The target is a DUF3263 domain-containing protein from Pseudolysinimonas.

Target sequence: MSTPHPAEPPSTELDETELRLLAFERAWADRVGNREAAIRAEFGVSSARYYQMLYTLIDSPIAVRHDPLLVRRLQRLRDSRRRARARPFTSNTQDVND

Starting minibinder sequence: MSKSVKELLKLLEKITKYSLKGDDPDGAIFTYNIIEKVKENPSYRLTKKQVSGLKDLYKWYYLPAHPSPEEKKRAFKILEEHQ

Folding the sequences together gives this model.
């Protein structure tokens, strides 16, 4: 396990929090239960803050190099969510009446 | 912190919560970033794009669960007053 350098961060390595984010996502694929509660228990943050960190991380070239299969899967999940939102928004007649 | 800013933050928290319930983490992140800006600077003014995005998230995720035209009007007025 690499330890981040406090004075000058290595540009080629993930820090401990970033590694924990990927590990949590890797383990979550086989879990059931309350994801918001699990995120709070593991990281001490809201789900919104968690996703902010996760989505920034999976766009990092360092993360892509570190675990390309996991990171590509997370990117595809994010993309699928974005497509689903756009679809329901454009077909909601209640929103059009506003 | 003023009563008006507290009212705005309560609304933003609702939008964040319901974006997550709707499985839209980008909506929650968008709203969370605004919450952080308002907490750091209570005089922060919402941009036109931020107001438009927040209204969209409200209509997508909160309104179907709470279909009150009066509540919607009040929420939109809060957002516009902070633009």
């Amino acid at each position: 396990m690499s330890t981040p350098h406090p004075a000058e961060p290595p540009s080629t390595e993930l820090d401990e929090t970033e590694l924990r984010l990927l590990a949590f996502e890797r383990a979550w694929a086989d879990r059931v239960g309350n994801r918001e509660a699990a995120i709070r228990a593991e990281f001490g943050v809201s789900s919104a803050r968690y996703y902010q960190m996760l989505y920034t991380l999976i766009d990092s070239p360092i993360a892509v190099r570190h675990d390309p299969l996991l990171v590509r899967r997370l990117q595809r999940l994010r993309d699928s969510r974005r497509r689903a939102r756009a679809r329901p928004f454009t077909s909601n007649t209640q929103d059009v009446n506003d | 912190m003023s009563k008006s800013v507290k009212e705005l933050l309560k609304l933003l928290e609702k939008i964040t919560k319901y974006s997550l319930k709707g499985d839209d983490p980008d909506g929650a992140i968008f709203t969370y970033n605004i919450i952080e800006k308002v907490k750091e600077n209570p005089s922060y003014r919402l941009t036109k794009k931020q107001v438009s995005g927040l209204k969209d998230l409200y209509k997508w995720y909160y309104l179907p669960a709470h279909p009150s035209p009066e509540e919607k009007k009040r929420a939109f007025k809060i957002l516009e007053e902070h633009q």

All structures and outcomes here are computed rather than measured, with effects on binding judged from predicted complexes and their interfaces.

The substitution D24->A is predicted to be severely damaging. In the starting design, which serves as the baseline, the binder's loop residue D24 lies against target R85 and forms a salt bridge with it. Alanine cannot pair with a charge, and the variant has no reliably predicted binding position.

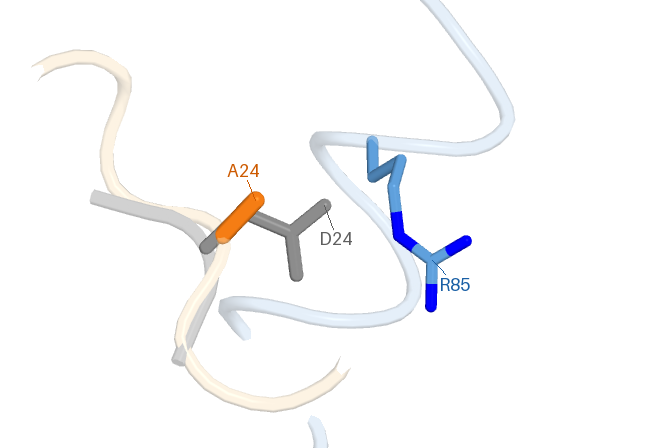
D24->A overlaid on the baseline pose near target R85, with the old side chain in gray, the new one in orange and target residues in blue. These views use one predicted model apiece and draw its polar contacts as dashes; the text counts only contacts that most of the models share.

With D24->Y, computed binding goes down sharply, and the binder's placement is uncertain. Tyrosine could in principle stack against target R85, but its ring apparently cannot stand in for the lost carboxylate.

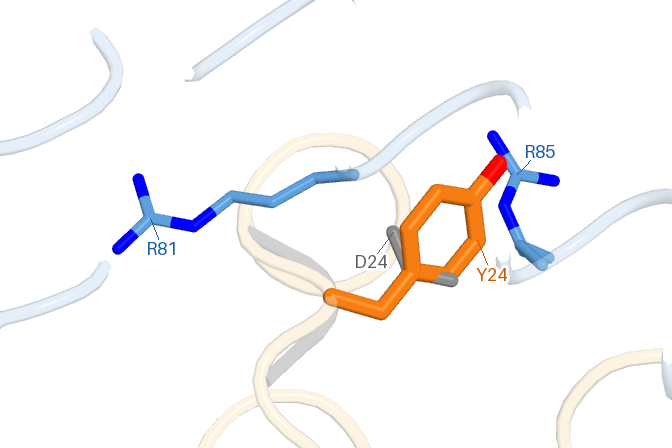
D24->Y overlaid on the baseline pose, with target R81 and R85.

The variant P25->V + Y32->F + L63->T is expected to be a weaker binder. In the baseline's second helix, P25 rests against target Y51, Y55 and R81, and Y32 against target A48, R49 and Q52; binder L63 makes no consistent contact. Losing the proline ring or the tyrosine hydroxyl could matter, but no dependable complex emerges to distinguish them.

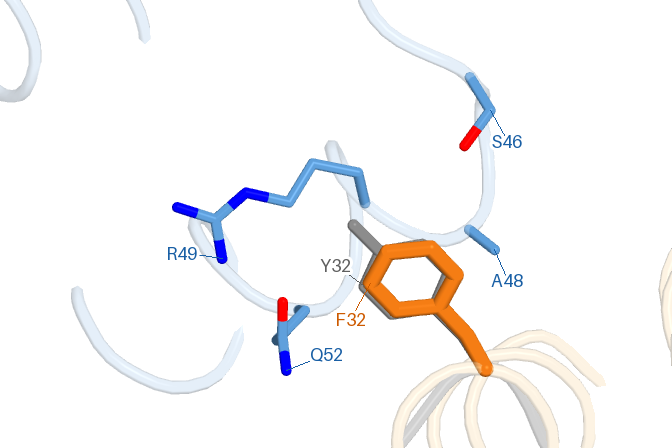
Y32->F overlaid on the baseline pose, with target S46, A48, R49 and Q52.

D23->Y is predicted to destabilize the complex greatly. The binder's loop residue D23 touches target R81 and forms a salt bridge with it. A bulky neutral ring removes that pairing, a likely reason the variant finds no convincing position.

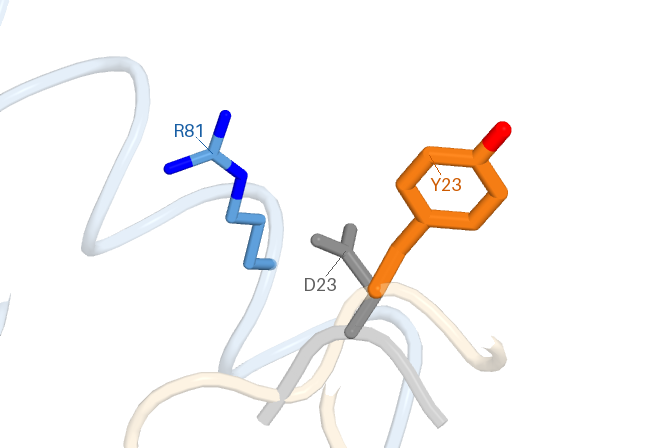
D23->Y beside target R81.

Computed binding goes down steeply for D24->E, and the arrangement of the complex is unresolved. Glutamate keeps the negative charge but carries it one methylene farther out. The pairing with target R85 therefore seems to need the geometry of aspartate, whose short side chain may also help shape the binder's loop.

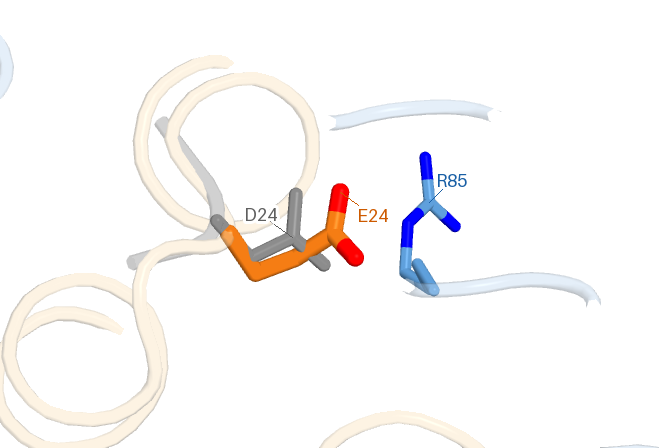
D24->E overlaid on the baseline pose, with target R85.

The combination I29->L + Y32->F + L63->W is predicted to be damaging. In the baseline, I29 of the second helix fits against target Y51, Q52 and Y55, and leucine branches differently. Binder Y32 again loses its hydroxyl, while position 63 gains bulk. No trustworthy model results, and although two weaker variants share Y32->F, neither isolates it.

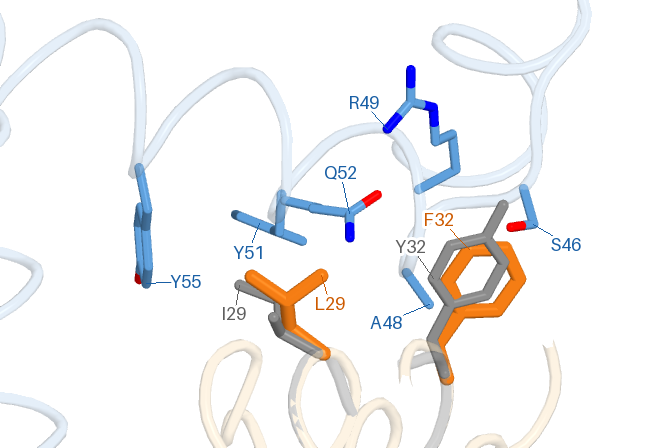
Y32->F and I29->L overlaid on the baseline pose, with target A48, R49, Y51, Q52 and Y55.

D23->E is expected to give a weaker binder, though the loss is smaller than with tyrosine. The binding position is still uncertain. Keeping the charge may help, but the longer side chain seems poorly suited to meeting target R81.

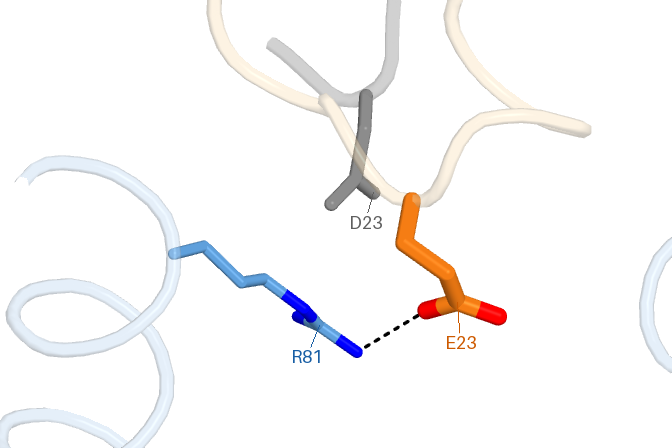
D23->E beside target R81.

For P25->Y + I29->T + W60->Y, computed binding goes down a long way, with no reliable placement. The variant enlarges one binder residue facing target Y51 and Y55 and makes the other more polar. It also shrinks the third helix's W60, which lies against target R85. Disrupted packing on the tyrosines is plausible, but the effects cannot be separated.

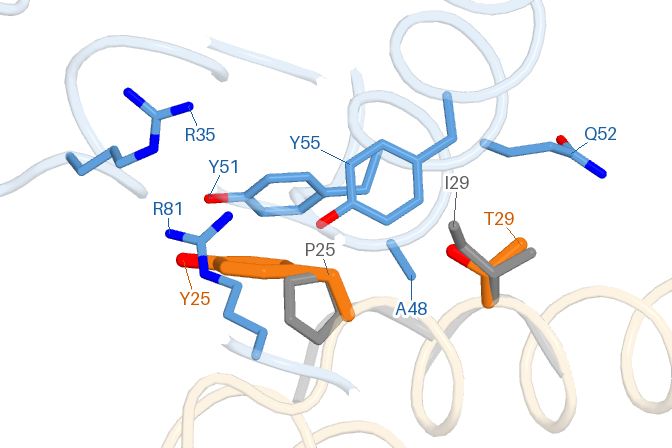
P25->Y and I29->T overlaid on the baseline pose, with target residues including Y51, Q52, Y55 and R81.

The variant T16->E + F30->Y + S43->N is predicted to stabilize the complex. In the binder's first helix, T16 only grazes target A48, whereas the longer E16 settles against it. Binder positions 30 and 43 have no consistent target contact before or after. The added packing may help, but the binder also shifts on the target, and no single substitution can be credited. All three enter the baseline.

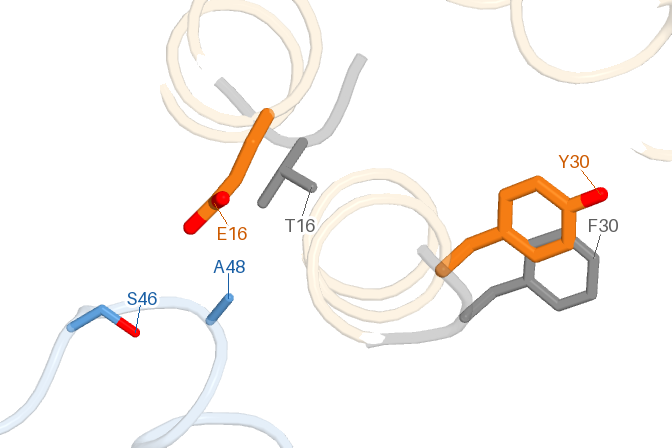
T16->E and F30->Y, with target S46 and A48.

L20->S + P25->L + L57->F is predicted to be highly damaging, and the binder cannot be placed with confidence. L20, in its first helix, normally covers target S47 and Y51; serine offers much less nonpolar surface. Replacing binder P25 alters a second contact with that tyrosine, so the two may compound. Binder L57 has no regular contact to lose.

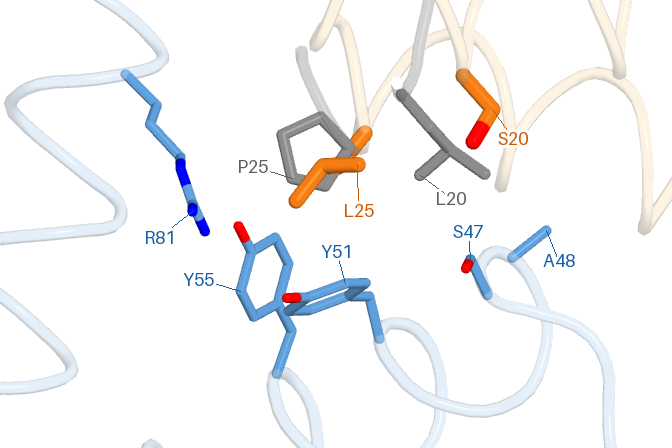
P25->L and L20->S, with target S47, A48, Y51, Y55 and R81.

A much weaker binder is expected from P25->L + D26->E + I29->V, which yields no dependable complex. In the baseline's second helix, D26 forms a salt bridge with target R82. Lengthening it while reshaping both neighbors that face target Y51 and Y55 probably spoils a close fit, though each substitution's share is unknown.

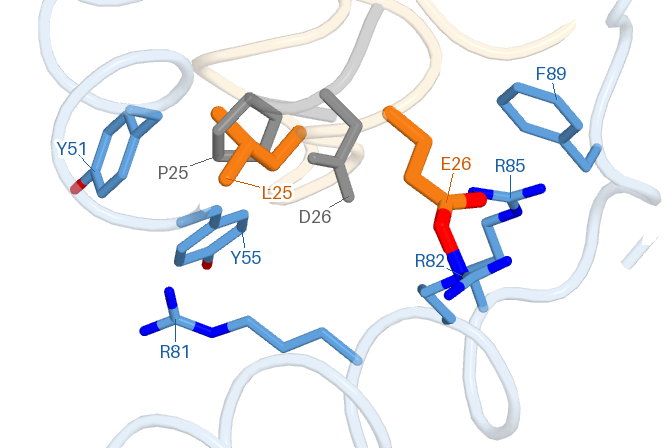
P25->L and D26->E, with target Y51, Y55, R81, R82 and R85.

With K59->E, computed binding goes up. Neither residue at this position in the binder's third helix touches the target consistently, so direct contacts do not explain the gain. Reversing the charge may make the binder more attractive to the target's arginine-rich surface at longer range. The substitution joins the baseline.

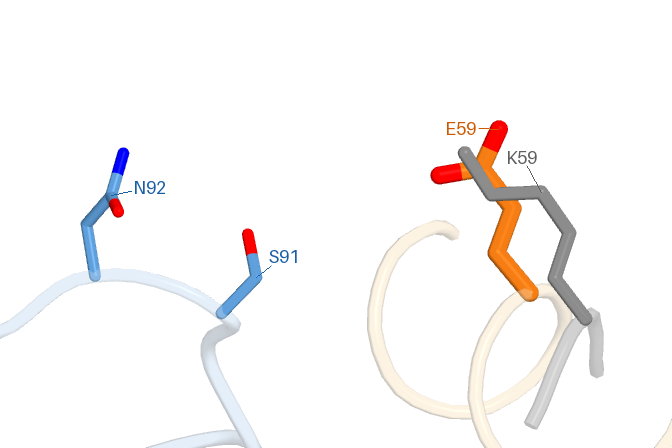
K59->E, with target S91 and N92.

P25->A is predicted to destabilize the complex. Alanine still meets target Y51 and Y55 but loses target R81, and binder D24 no longer packs against target R85. New contacts, a salt bridge from binder D24 to target R87 and packing of binder Y30 on target D95 and V96, do not compensate. Proline may both fill this site and hold the adjoining acidic loop in shape.

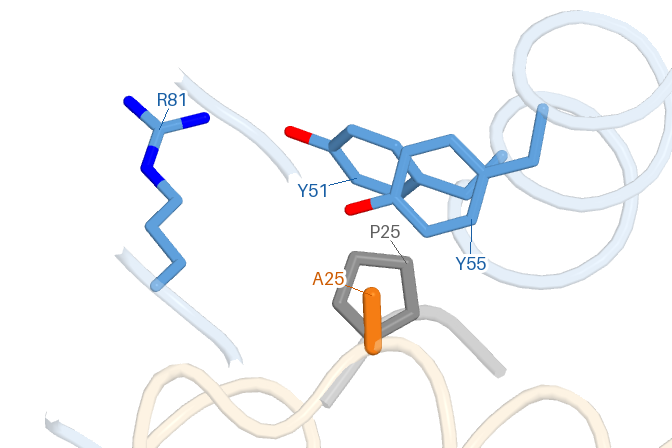
P25->A, with target Y51, Y55 and R81.

Computed binding goes down for L20->M + D23->E + Y61->F. Methionine preserves the contacts with target S47 and Y51, but binder E23 only brushes target R81, and the salt bridge disappears. Binder position 61 loses a marginal contact with target R85. The missing salt bridge is the likeliest cause, since D23->E alone is also predicted to be damaging.

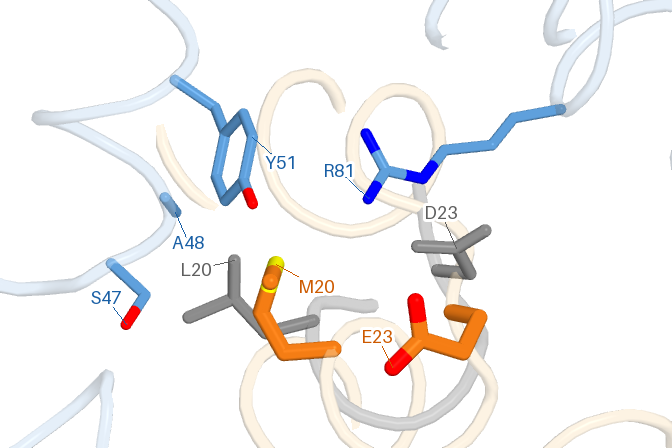
L20->M and D23->E, with target S47, A48, Y51 and R81.

The variant D26->V is expected to be a far weaker binder. Valine cannot form the salt bridge to target R82, and no credible binding position remains. This suggests that the binder's third aspartate in this stretch matters much as D23 and D24 do.

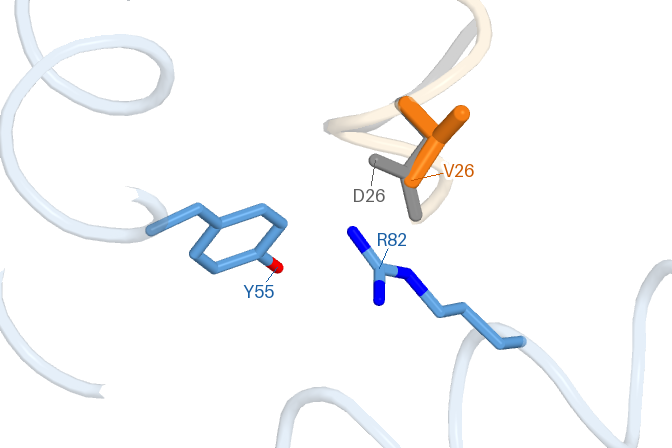
D26->V overlaid on the baseline pose, with target Y55 and R82.

W60->R is predicted to be advantageous. In the current baseline, W60 makes only glancing contact with target R85, whereas arginine forms a hydrogen bond to that residue's backbone. This brings two positive charges close together, but the better contact apparently outweighs any repulsion. R60 is carried into the baseline.

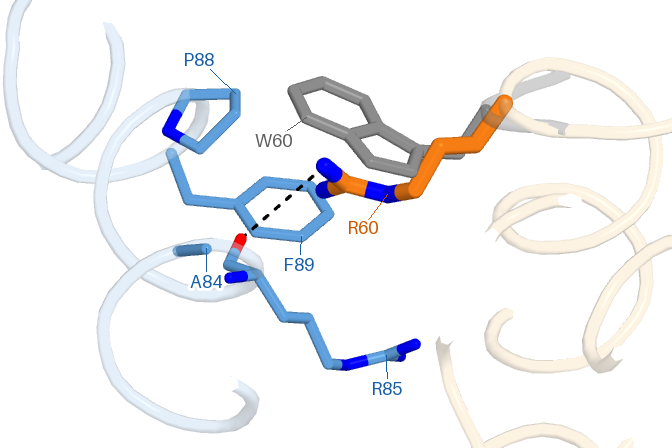
W60->R, with target A84, R85, P88 and F89.

E16->L + I29->R + Y61->W is predicted to destabilize the complex severely, leaving its arrangement uncertain. Binder position 16, against target A48, loses its charge, and position 61, at the fringe of target R85, grows. Replacing binder I29 with a long, charged residue against target Y51, Q52 and Y55 is a plausible but unisolated cause.

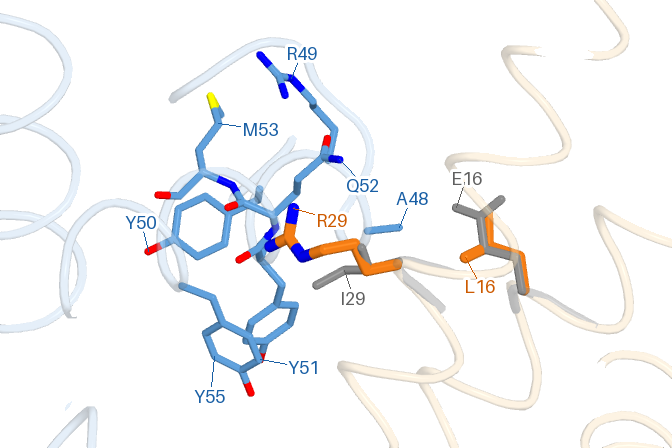
I29->R and E16->L, with target residues including A48, Y51, Q52 and Y55.

The variant P25->M + N33->A + L57->I is expected to bind more weakly. Methionine retains contact with target Y51, Y55 and R81, and binder position 57 still just skims target R85. However, the hydrogen bond from the second helix's N33 to target Q52 is lost, with alanine touching target V96 instead. The binder shifts, and its L20 leaves target Y51. Either loss could contribute.

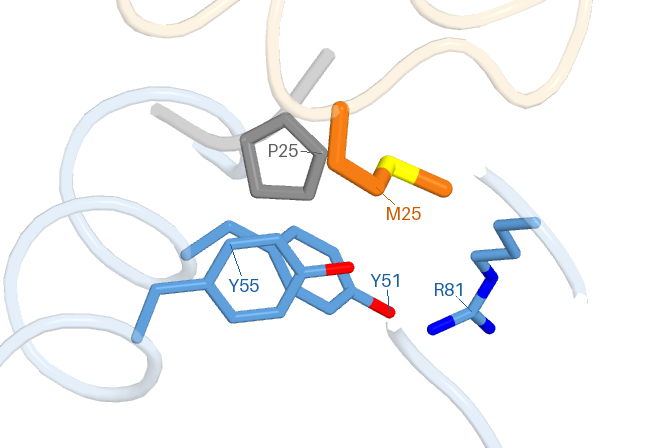
P25->M, with target Y51, Y55 and R81.

R60->H is predicted to be tolerated, with computed binding essentially unchanged. Histidine gives up the hydrogen bond to the backbone of target R85, but it avoids the close positive charges and rests against target F89. These effects may balance. The baseline keeps R60.

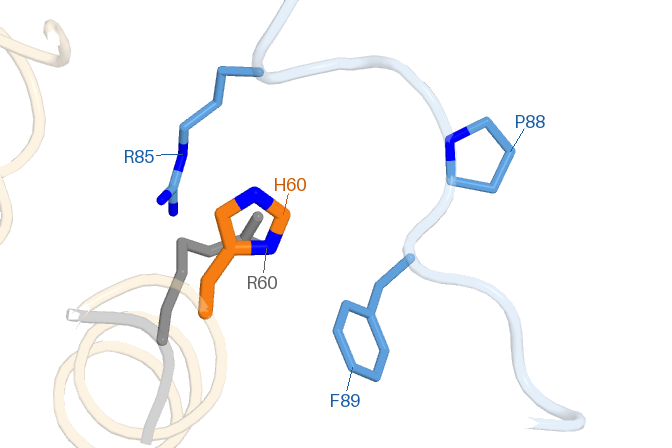
R60->H, with target R85, P88 and F89.

The best design overall carries T16->E + F30->Y + S43->N + K59->E + W60->R. It has a confidently predicted interface and is expected to be a much stronger binder than the starting design.

Final sequence: MSKSVKELLKLLEKIEKYSLKGDDPDGAIYTYNIIEKVKENPNYRLTKKQVSGLKDLYERYYLPAHPSPEEKKRAFKILEEHQ

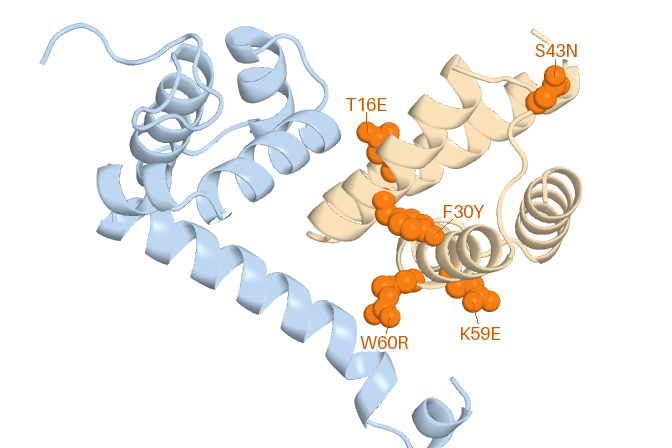
The final complex, with the target in pale blue, the binder in pale orange and side chains that differ from the start as orange spheres.

Above all, the predictions favor a binder that meets the target's arginines with short acidic side chains: D23 for target R81, D24 for target R85 and D26 for target R82. Neutral replacements lower computed binding sharply, and even glutamate is unfavorable at binder positions 23 and 24. In the final complex, binder D56 adds another salt bridge to target R85 and touches target F89, though its contribution is untested.

Beside these charges, the predictions favor nonpolar packing around target Y51 and Y55, supplied by binder L20, P25 and I29. Binder E16 and Y32 cover the area around target A48, and binder N33 hydrogen-bonds to target Q52. Among these positions, only proline is supported by a single substitution; the rest are changed only in combinations.

At the periphery, the predictions prefer glutamate to lysine at binder position 59, and at position 60 a residue that engages the target, whether arginine at the backbone of R85 or histidine against F89. They argue against neutralizing or lengthening the key aspartates, replacing the proline, or reshaping several residues that face the target's tyrosines at once.